The target was a DUF4406 domain-containing protein from Flavobacterium.

Target sequence, possibly a single domain of the protein: MKKKIYIAGKITGLPMKETAVKFSTAYQEIKKQGFEPINPVELVQDYLFKHYRLIQLSDNEIWKIAMKECIKALVECDGILLLPCNLESRGATIERNLAQALEIPVFYDINLFKELWNY

Starting minibinder, 64 residues: SMTRKELIEFRADIKEKIAKYKERLGGTGDPAVYEAARKGFRSWLLLSLVDLEIKLEKVEAALA

Modelled complex:
């Protein structure tokens, strides 16, 4: 089975088009290298589409839902690719700390996963 | 790579999602609500709509 790589990085509080492009670009690169990418933008997008009346939820309620769904996906992944960000992210910090506690590899460079897994 | 049939189905799916997100952001007919969300609102809802719009642009180009 293909190794799963979760894409982590700052999502909220940045220009939205740049954020969507950054995560989509990482998604395509991970897939090109033969891994299964997990993009939190897409997974939250699909979850919220199916399950909630979006206009009735506050930003904080949506953040909590998104965080829960992202954590569920992260714990099933074999690795975390941490996108560079010059600002601290509450969500990314939680994800990085959880991955470290579960001994899930966290790298900034996809090539380090290739070395780790002998690709 | 996707076949033309798969791209057409994907385009339809994207359009459905965009319509639903626009409605949930206060509908396309209430510009005051939409503009407030666009100008200062940095939520998963608007990020989802932006991501879907980008995907639609790419799929339309592939079908052209």
């Amino acid at each position: 089975m293909k190794k799963k790589i979760y894409i982590a990085g700052k999502i909220t509080g940045l220009p939205m088009k740049e954020t969507a492009v950054k995560f989509s670009t990482a998604y395509q690169e991970i897939k090109k290298q033969g891994f299964e990418p997990i993009n939190p933008v897409e997974l939250v997008q699909d979850y919220l589409f199916k399950h909630y009346r979006l206009i009735q939820l506050s930003d904080n309620e949506i953040w909590k839902i998104a965080m829960k769904e992202c954590i569920k996906a992260l714990v099933e992944c074999d690795g975390i690719l941490l996108l560079p960000c010059n600002l601290e992210s509450r969500g990314a910090t939680i994800e990085r700390n959880l991955a470290q506690a579960l001994e899930i590899p966290v790298f900034y460079d996809i090539n380090l996963f290739k070395e780790l897994w002998n690709y | 790579s996707m076949t033309r049939k798969e791209l057409i189905e994907f385009r339809a799916d994207i359009k459905e999602k965009i319509a639903k997100y626009k409605e949930r952001l206060g509908g396309t007919g209430d510009p005051a609500v939409y503009e407030a969300a666009r100008k200062g609102f940095r939520s998963w809802l608007l990020l989802s709509l932006v991501d879907l719009e980008i995907k639609l642009e790419k799929v339309e180009a592939a079908l052209a």

The site spanned helices and loops of the target. It included nonpolar residues such as Ile11, Met16, Val41, Phe49 and Trp63, and polar ones such as Glu42, Gln45 and Asp59. None of the binders was made or assayed, and all structures and outcomes were computed. Each variant was built on and compared with the best design so far, called the template.

## Variant 1: position 24

The first mutation changed arginine 24 to methionine in binder helix 1, where the arginine had touched target Ile55. The variant was a better predicted binder and became the template. Met24 kept Ile55 and added target Tyr52, which binder Lys20 now also reached. An uncharged chain probably suited these hydrophobic loop residues.

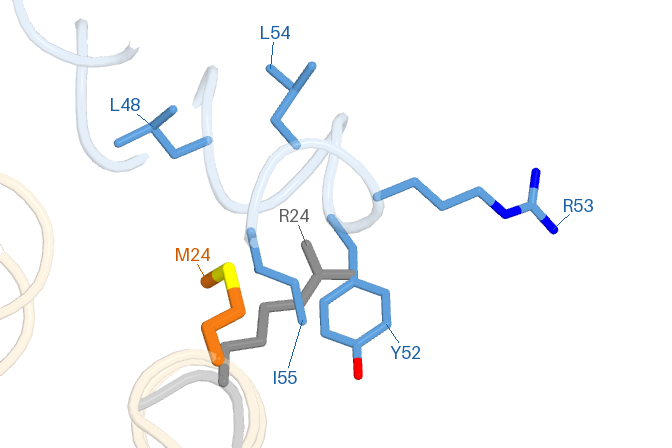
Arginine 24 (gray) to methionine (orange), with target residues including Tyr52 and Ile55 in blue. Each close-up shows one of several predicted models, with close polar atoms joined by dashes; the discussion ignores those that don't recur across predictions.

## Variant 2: position 52

In binder helix 3, leucine 52 to threonine altered a side chain resting against target Gln45. This gave a far poorer predicted binder. It could not be placed reliably on the target, so its contacts were unknown. Short, branched threonine may have weakened both the packing and the helix.

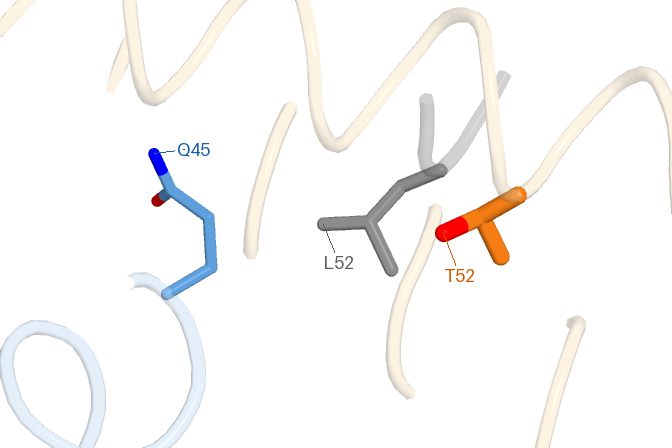
Leucine 52 to threonine, beside target Gln45.

## Variant 3: position 24

Methionine 24 to histidine replaced the binder residue lying on target Tyr52 and Ile55. The result was a poorer predicted binder, and methionine stayed. His24 kept only Ile55, and binder Lys20 also lost Tyr52. The stiffer, more polar ring perhaps followed the loop less well.

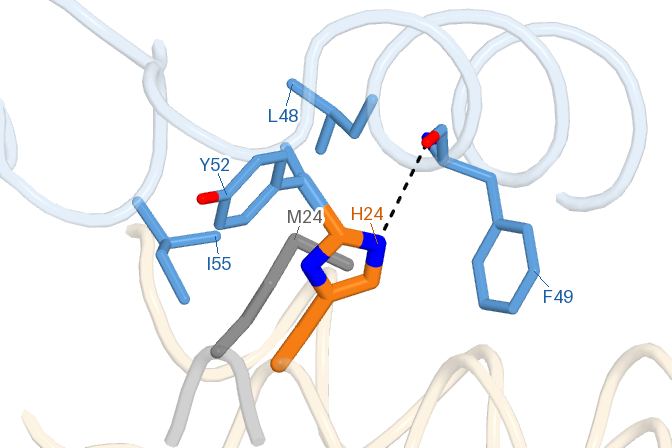
Methionine 24 to histidine, near target Tyr52 and Ile55.

## Variant 4: position 44

Tryptophan 44 to valine removed a helix 3 ring that contacted target Ile11, Thr12, Val44, Ile62, Trp63 and Ala66. It made the design a poorer predicted binder. The new valine reached only Ile62, probably leaving a largely hydrophobic pocket underfilled.

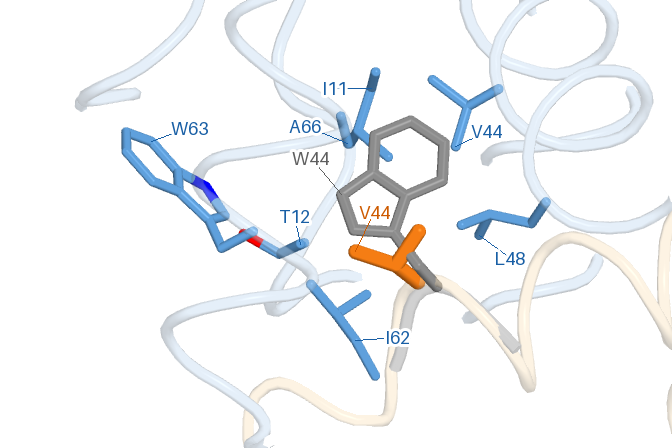
Tryptophan 44 to valine, among target Ile11, Val44, Ile62 and Trp63.

## Variant 5: position 16

On binder helix 1, glutamate 16 to tryptophan changed a neighbor of target Phe49. A much poorer predicted binder resulted. No dependable model of the complex emerged to show why, though either the added bulk or the lost charge could have mattered.

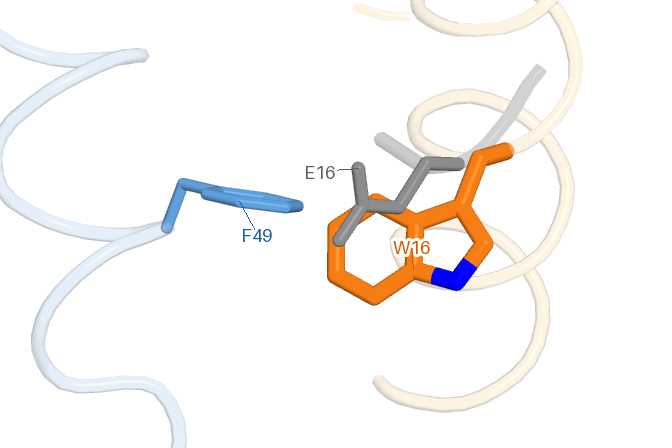
Glutamate 16 to tryptophan, beside target Phe49.

## Variant 6: position 44

Tryptophan 44 to methionine exchanged the binder's ring between target Ile11, Ile62 and Trp63 for a flexible chain. This was a poorer predicted binder than the template. Methionine touched target Ile11, Val41 and Val44 but missed Ile62, Trp63 and Ala66, while binder Arg38 gained hydrogen bonds to target Gly13. As with valine, hydrophobicity without tryptophan's breadth seemed insufficient.

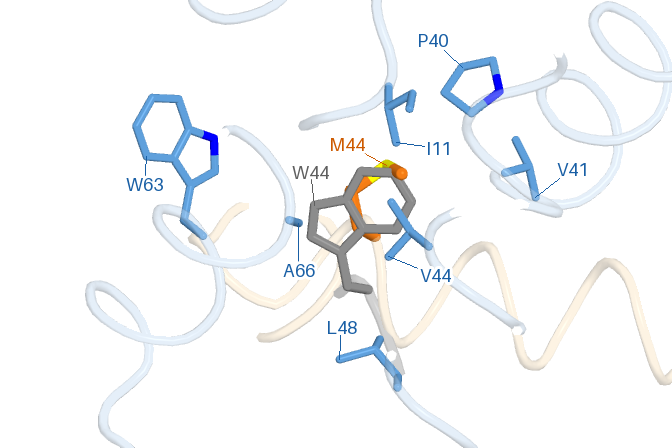
Tryptophan 44 to methionine, with target Ile11, Val41, Val44 and Trp63.

## Variant 7: position 55

Lysine 55 to asparagine changed the helix 3 residue that formed a salt bridge with target Glu42. The variant was a far poorer predicted binder, and its position on the target was uncertain. The positive charge may have served twice, pairing with Glu42 and easing that residue's repulsion of binder Asp51.

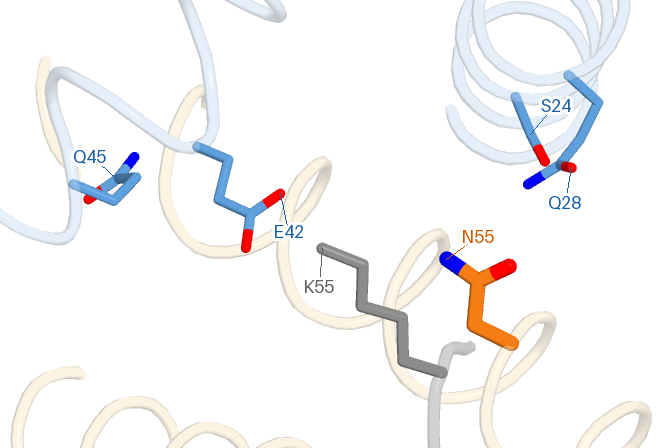
Lysine 55 to asparagine, near target Glu42 and Gln45.

## Variant 8: position 20

In helix 1, lysine 20 to phenylalanine replaced a chain lying along target Phe49 and Tyr52. It yielded a better predicted binder and was carried forward with Met24. Phe20 kept those partners and added target Leu48 and Arg53, suggesting that a ring suited this aromatic patch. Salt bridges appeared from binder Glu16 to target Arg53 and from binder Arg42 to target Asp59, although Met24 lost its loop contacts.

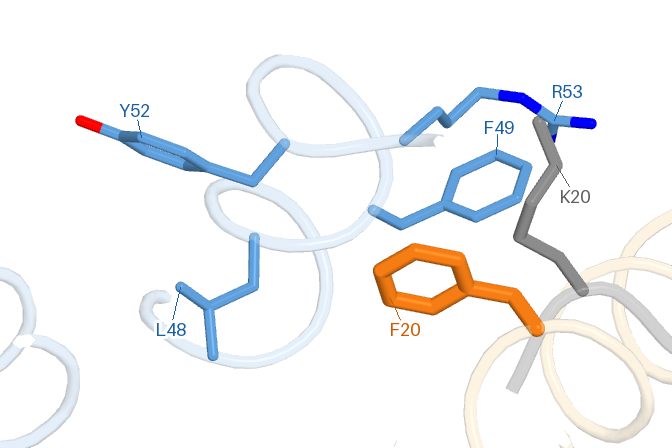
Lysine 20 to phenylalanine, with target Leu48, Phe49, Tyr52 and Arg53.

## Variant 9: position 16

Glutamate 16 to tyrosine altered a binder residue that now touched target Phe49 and paired with target Arg53. The outcome was a far poorer predicted binder. Tyr16 retained Phe49 without the salt bridge, and the bridge between binder Lys17 and target Asp46 also vanished. Together with the tryptophan result, this suggested that charge mattered more here than aromatic surface.

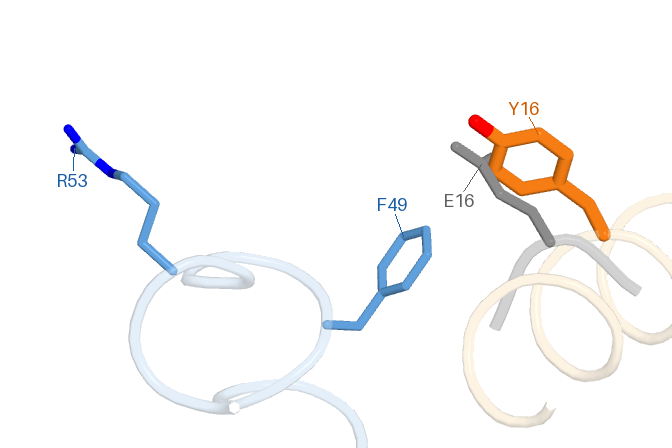
Glutamate 16 to tyrosine, near target Phe49 and Arg53.

## Variant 10: position 52

Leucine 52 to glutamine put an amide where the binder's leucine had met target Gln45. It produced a much poorer predicted binder, with no trustworthy bound arrangement. Since glutamine is generally comfortable in helices, lost nonpolar packing seemed a likelier cause than helix preference alone.

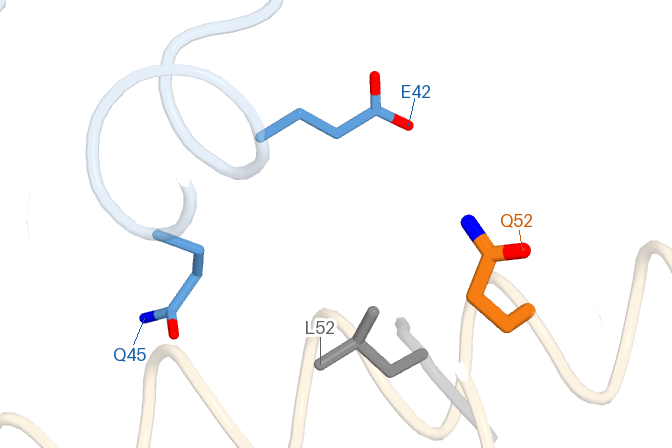
Leucine 52 to glutamine, with target Glu42 and Gln45.

## Variant 11: position 52

Leucine 52 to histidine placed a polar ring at the same binder position against target Gln45. This too was a far poorer predicted binder, and its interface remained unresolved. Leucine's modest contact hardly explained such sensitivity, so it may also have supported the binder's own fold.

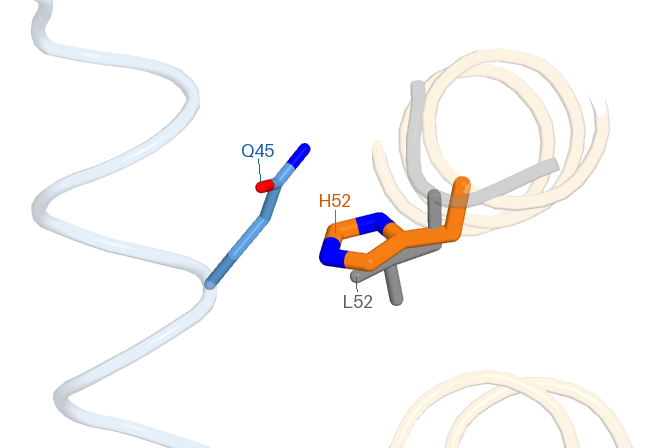
Leucine 52 to histidine, beside target Gln45.

## Variant 12: position 41

Phenylalanine 41 to tyrosine added a hydroxyl to a helix 3 ring that only grazed target Asp59. The variant was a comparable predicted binder, and the template stood. Tyr41 lay more fully against Asp59, apparently to little benefit.

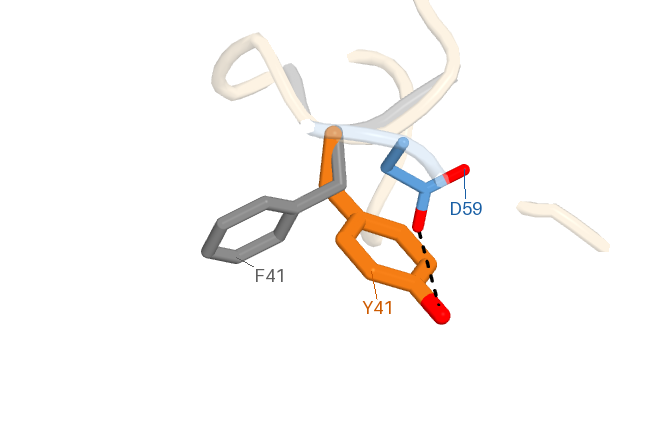
Phenylalanine 41 to tyrosine, beside target Asp59.

## Variant 13: position 54

Farther along helix 3, isoleucine 54 to arginine changed a residue just brushing target Lys17, Ala20 and Val21. Neither a better nor a poorer predicted binder resulted, and isoleucine was retained. Arg54 leaned on Val21, probably at an edge where its charge could stay in water.

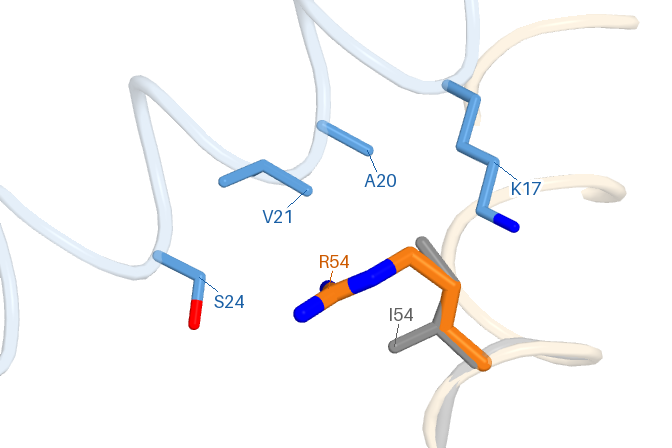
Isoleucine 54 to arginine, near target Lys17, Ala20 and Val21.

## Variant 14: position 47

Leucine 47 to tyrosine enlarged a helix 3 side chain nestled among target Ile11, Met16, Thr19, Ala20 and Val41. The design became a far poorer predicted binder. Tyr47 kept these neighbors and even hydrogen-bonded to the Ala20 backbone, so the contacts did not explain the loss. Crowding or burial of the hydroxyl was a possible cost.

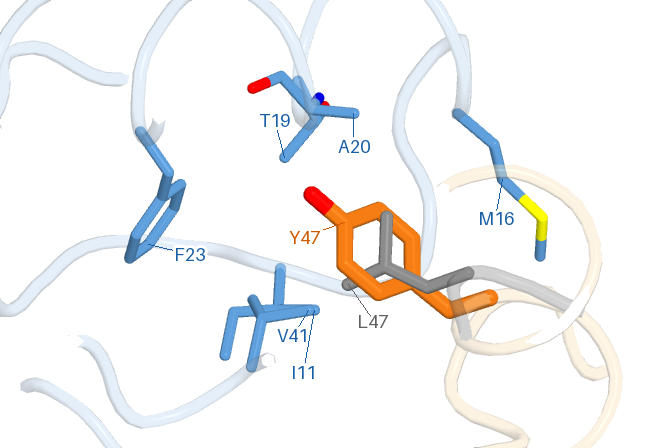
Leucine 47 to tyrosine, among target Ile11, Met16, Ala20 and Val41.

## Variant 15: position 47

Leucine 47 to phenylalanine set a ring with no hydroxyl into the same pocket, by target Met16 and Val41. It was a poorer predicted binder, though the drop was smaller than with tyrosine. Phe47 kept leucine's partners, but binder Trp44 lost target Pro40 and Ala66. Both rings may have been too bulky, with the hydroxyl adding a further penalty.

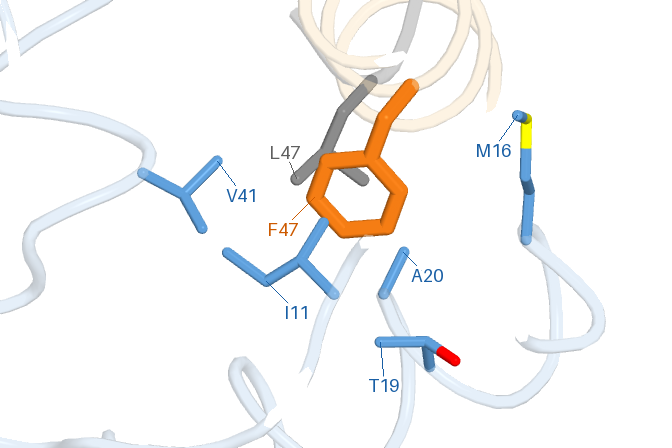
Leucine 47 to phenylalanine, among target Ile11, Met16, Thr19, Ala20 and Val41.

## Variant 16: position 41

Phenylalanine 41 to proline replaced the ring skimming target Asp59 near the start of binder helix 3. This variant was a far better predicted binder and became the template. Pro41 sat against target Asp59 and Trp63, and binder Arg38 gained hydrogen bonds to the backbone of target Gly13, although binder Trp44 lost target Ile62. Proline often suits a helix's first turn, and it may have stiffened this one while allowing a closer fit.

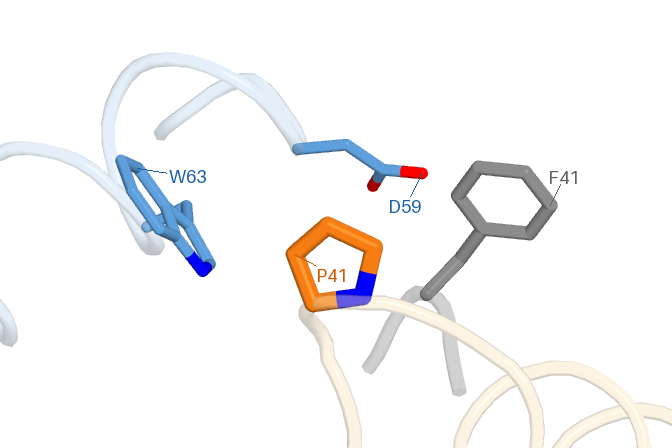
Phenylalanine 41 to proline, with target Asp59 and Trp63.

## Variant 17: position 38

In binder helix 2, arginine 38 to alanine trimmed a residue that hydrogen-bonded to target Gly13 and touched target Leu14 and Met16. As a predicted binder it was about equal to the template, which kept arginine. Ala38 lost Met16 and the side-chain hydrogen bond but preserved the backbone bond and the packing against Gly13 and Leu14. The long side chain therefore appeared dispensable.

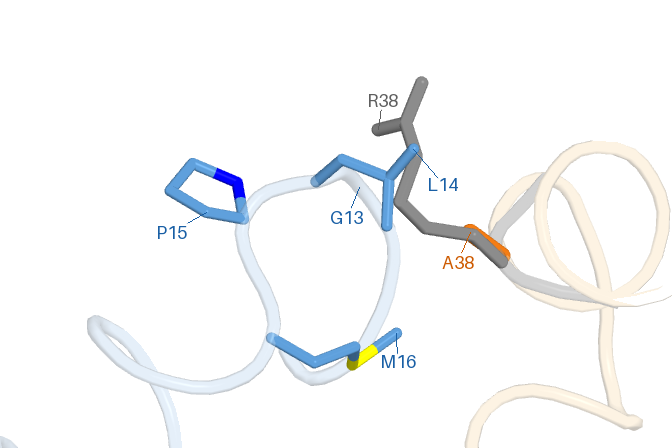
Arginine 38 to alanine, along target Gly13, Leu14 and Met16.

## The final design

The best design carried Phe20, Met24 and Pro41 and was a far better predicted binder than the start.

Final sequence: SMTRKELIEFRADIKEKIAFYKEMLGGTGDPAVYEAARKGPRSWLLLSLVDLEIKLEKVEAALA

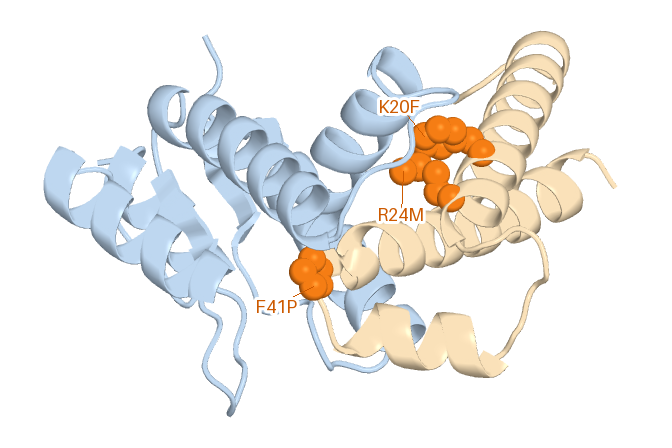
The final complex, with the target pale blue, the binder pale orange and the side chains that differ from the start as orange spheres.

The predictions favored a binder anchored by helix 3, with broad Trp44 near target Ile11 and Ala66, aliphatic Leu47 between target Met16 and Val41, and Leu52 against target Gln45. They favored proline at binder position 41 beside target Trp63, and phenylalanine at position 20 on target Phe49 and Tyr52. Methionine was preferred at position 24, though its contacts did not persist. Among charged positions, the models favored keeping binder Glu16 opposite target Arg53 and binder Lys55 opposite target Glu42.

Binder positions 38 and 54 each tolerated the replacement tried. The predictions argued against smaller side chains at 44, aromatic rings at 16 or 47, polar residues at 52, and loss of the positive charge at 55.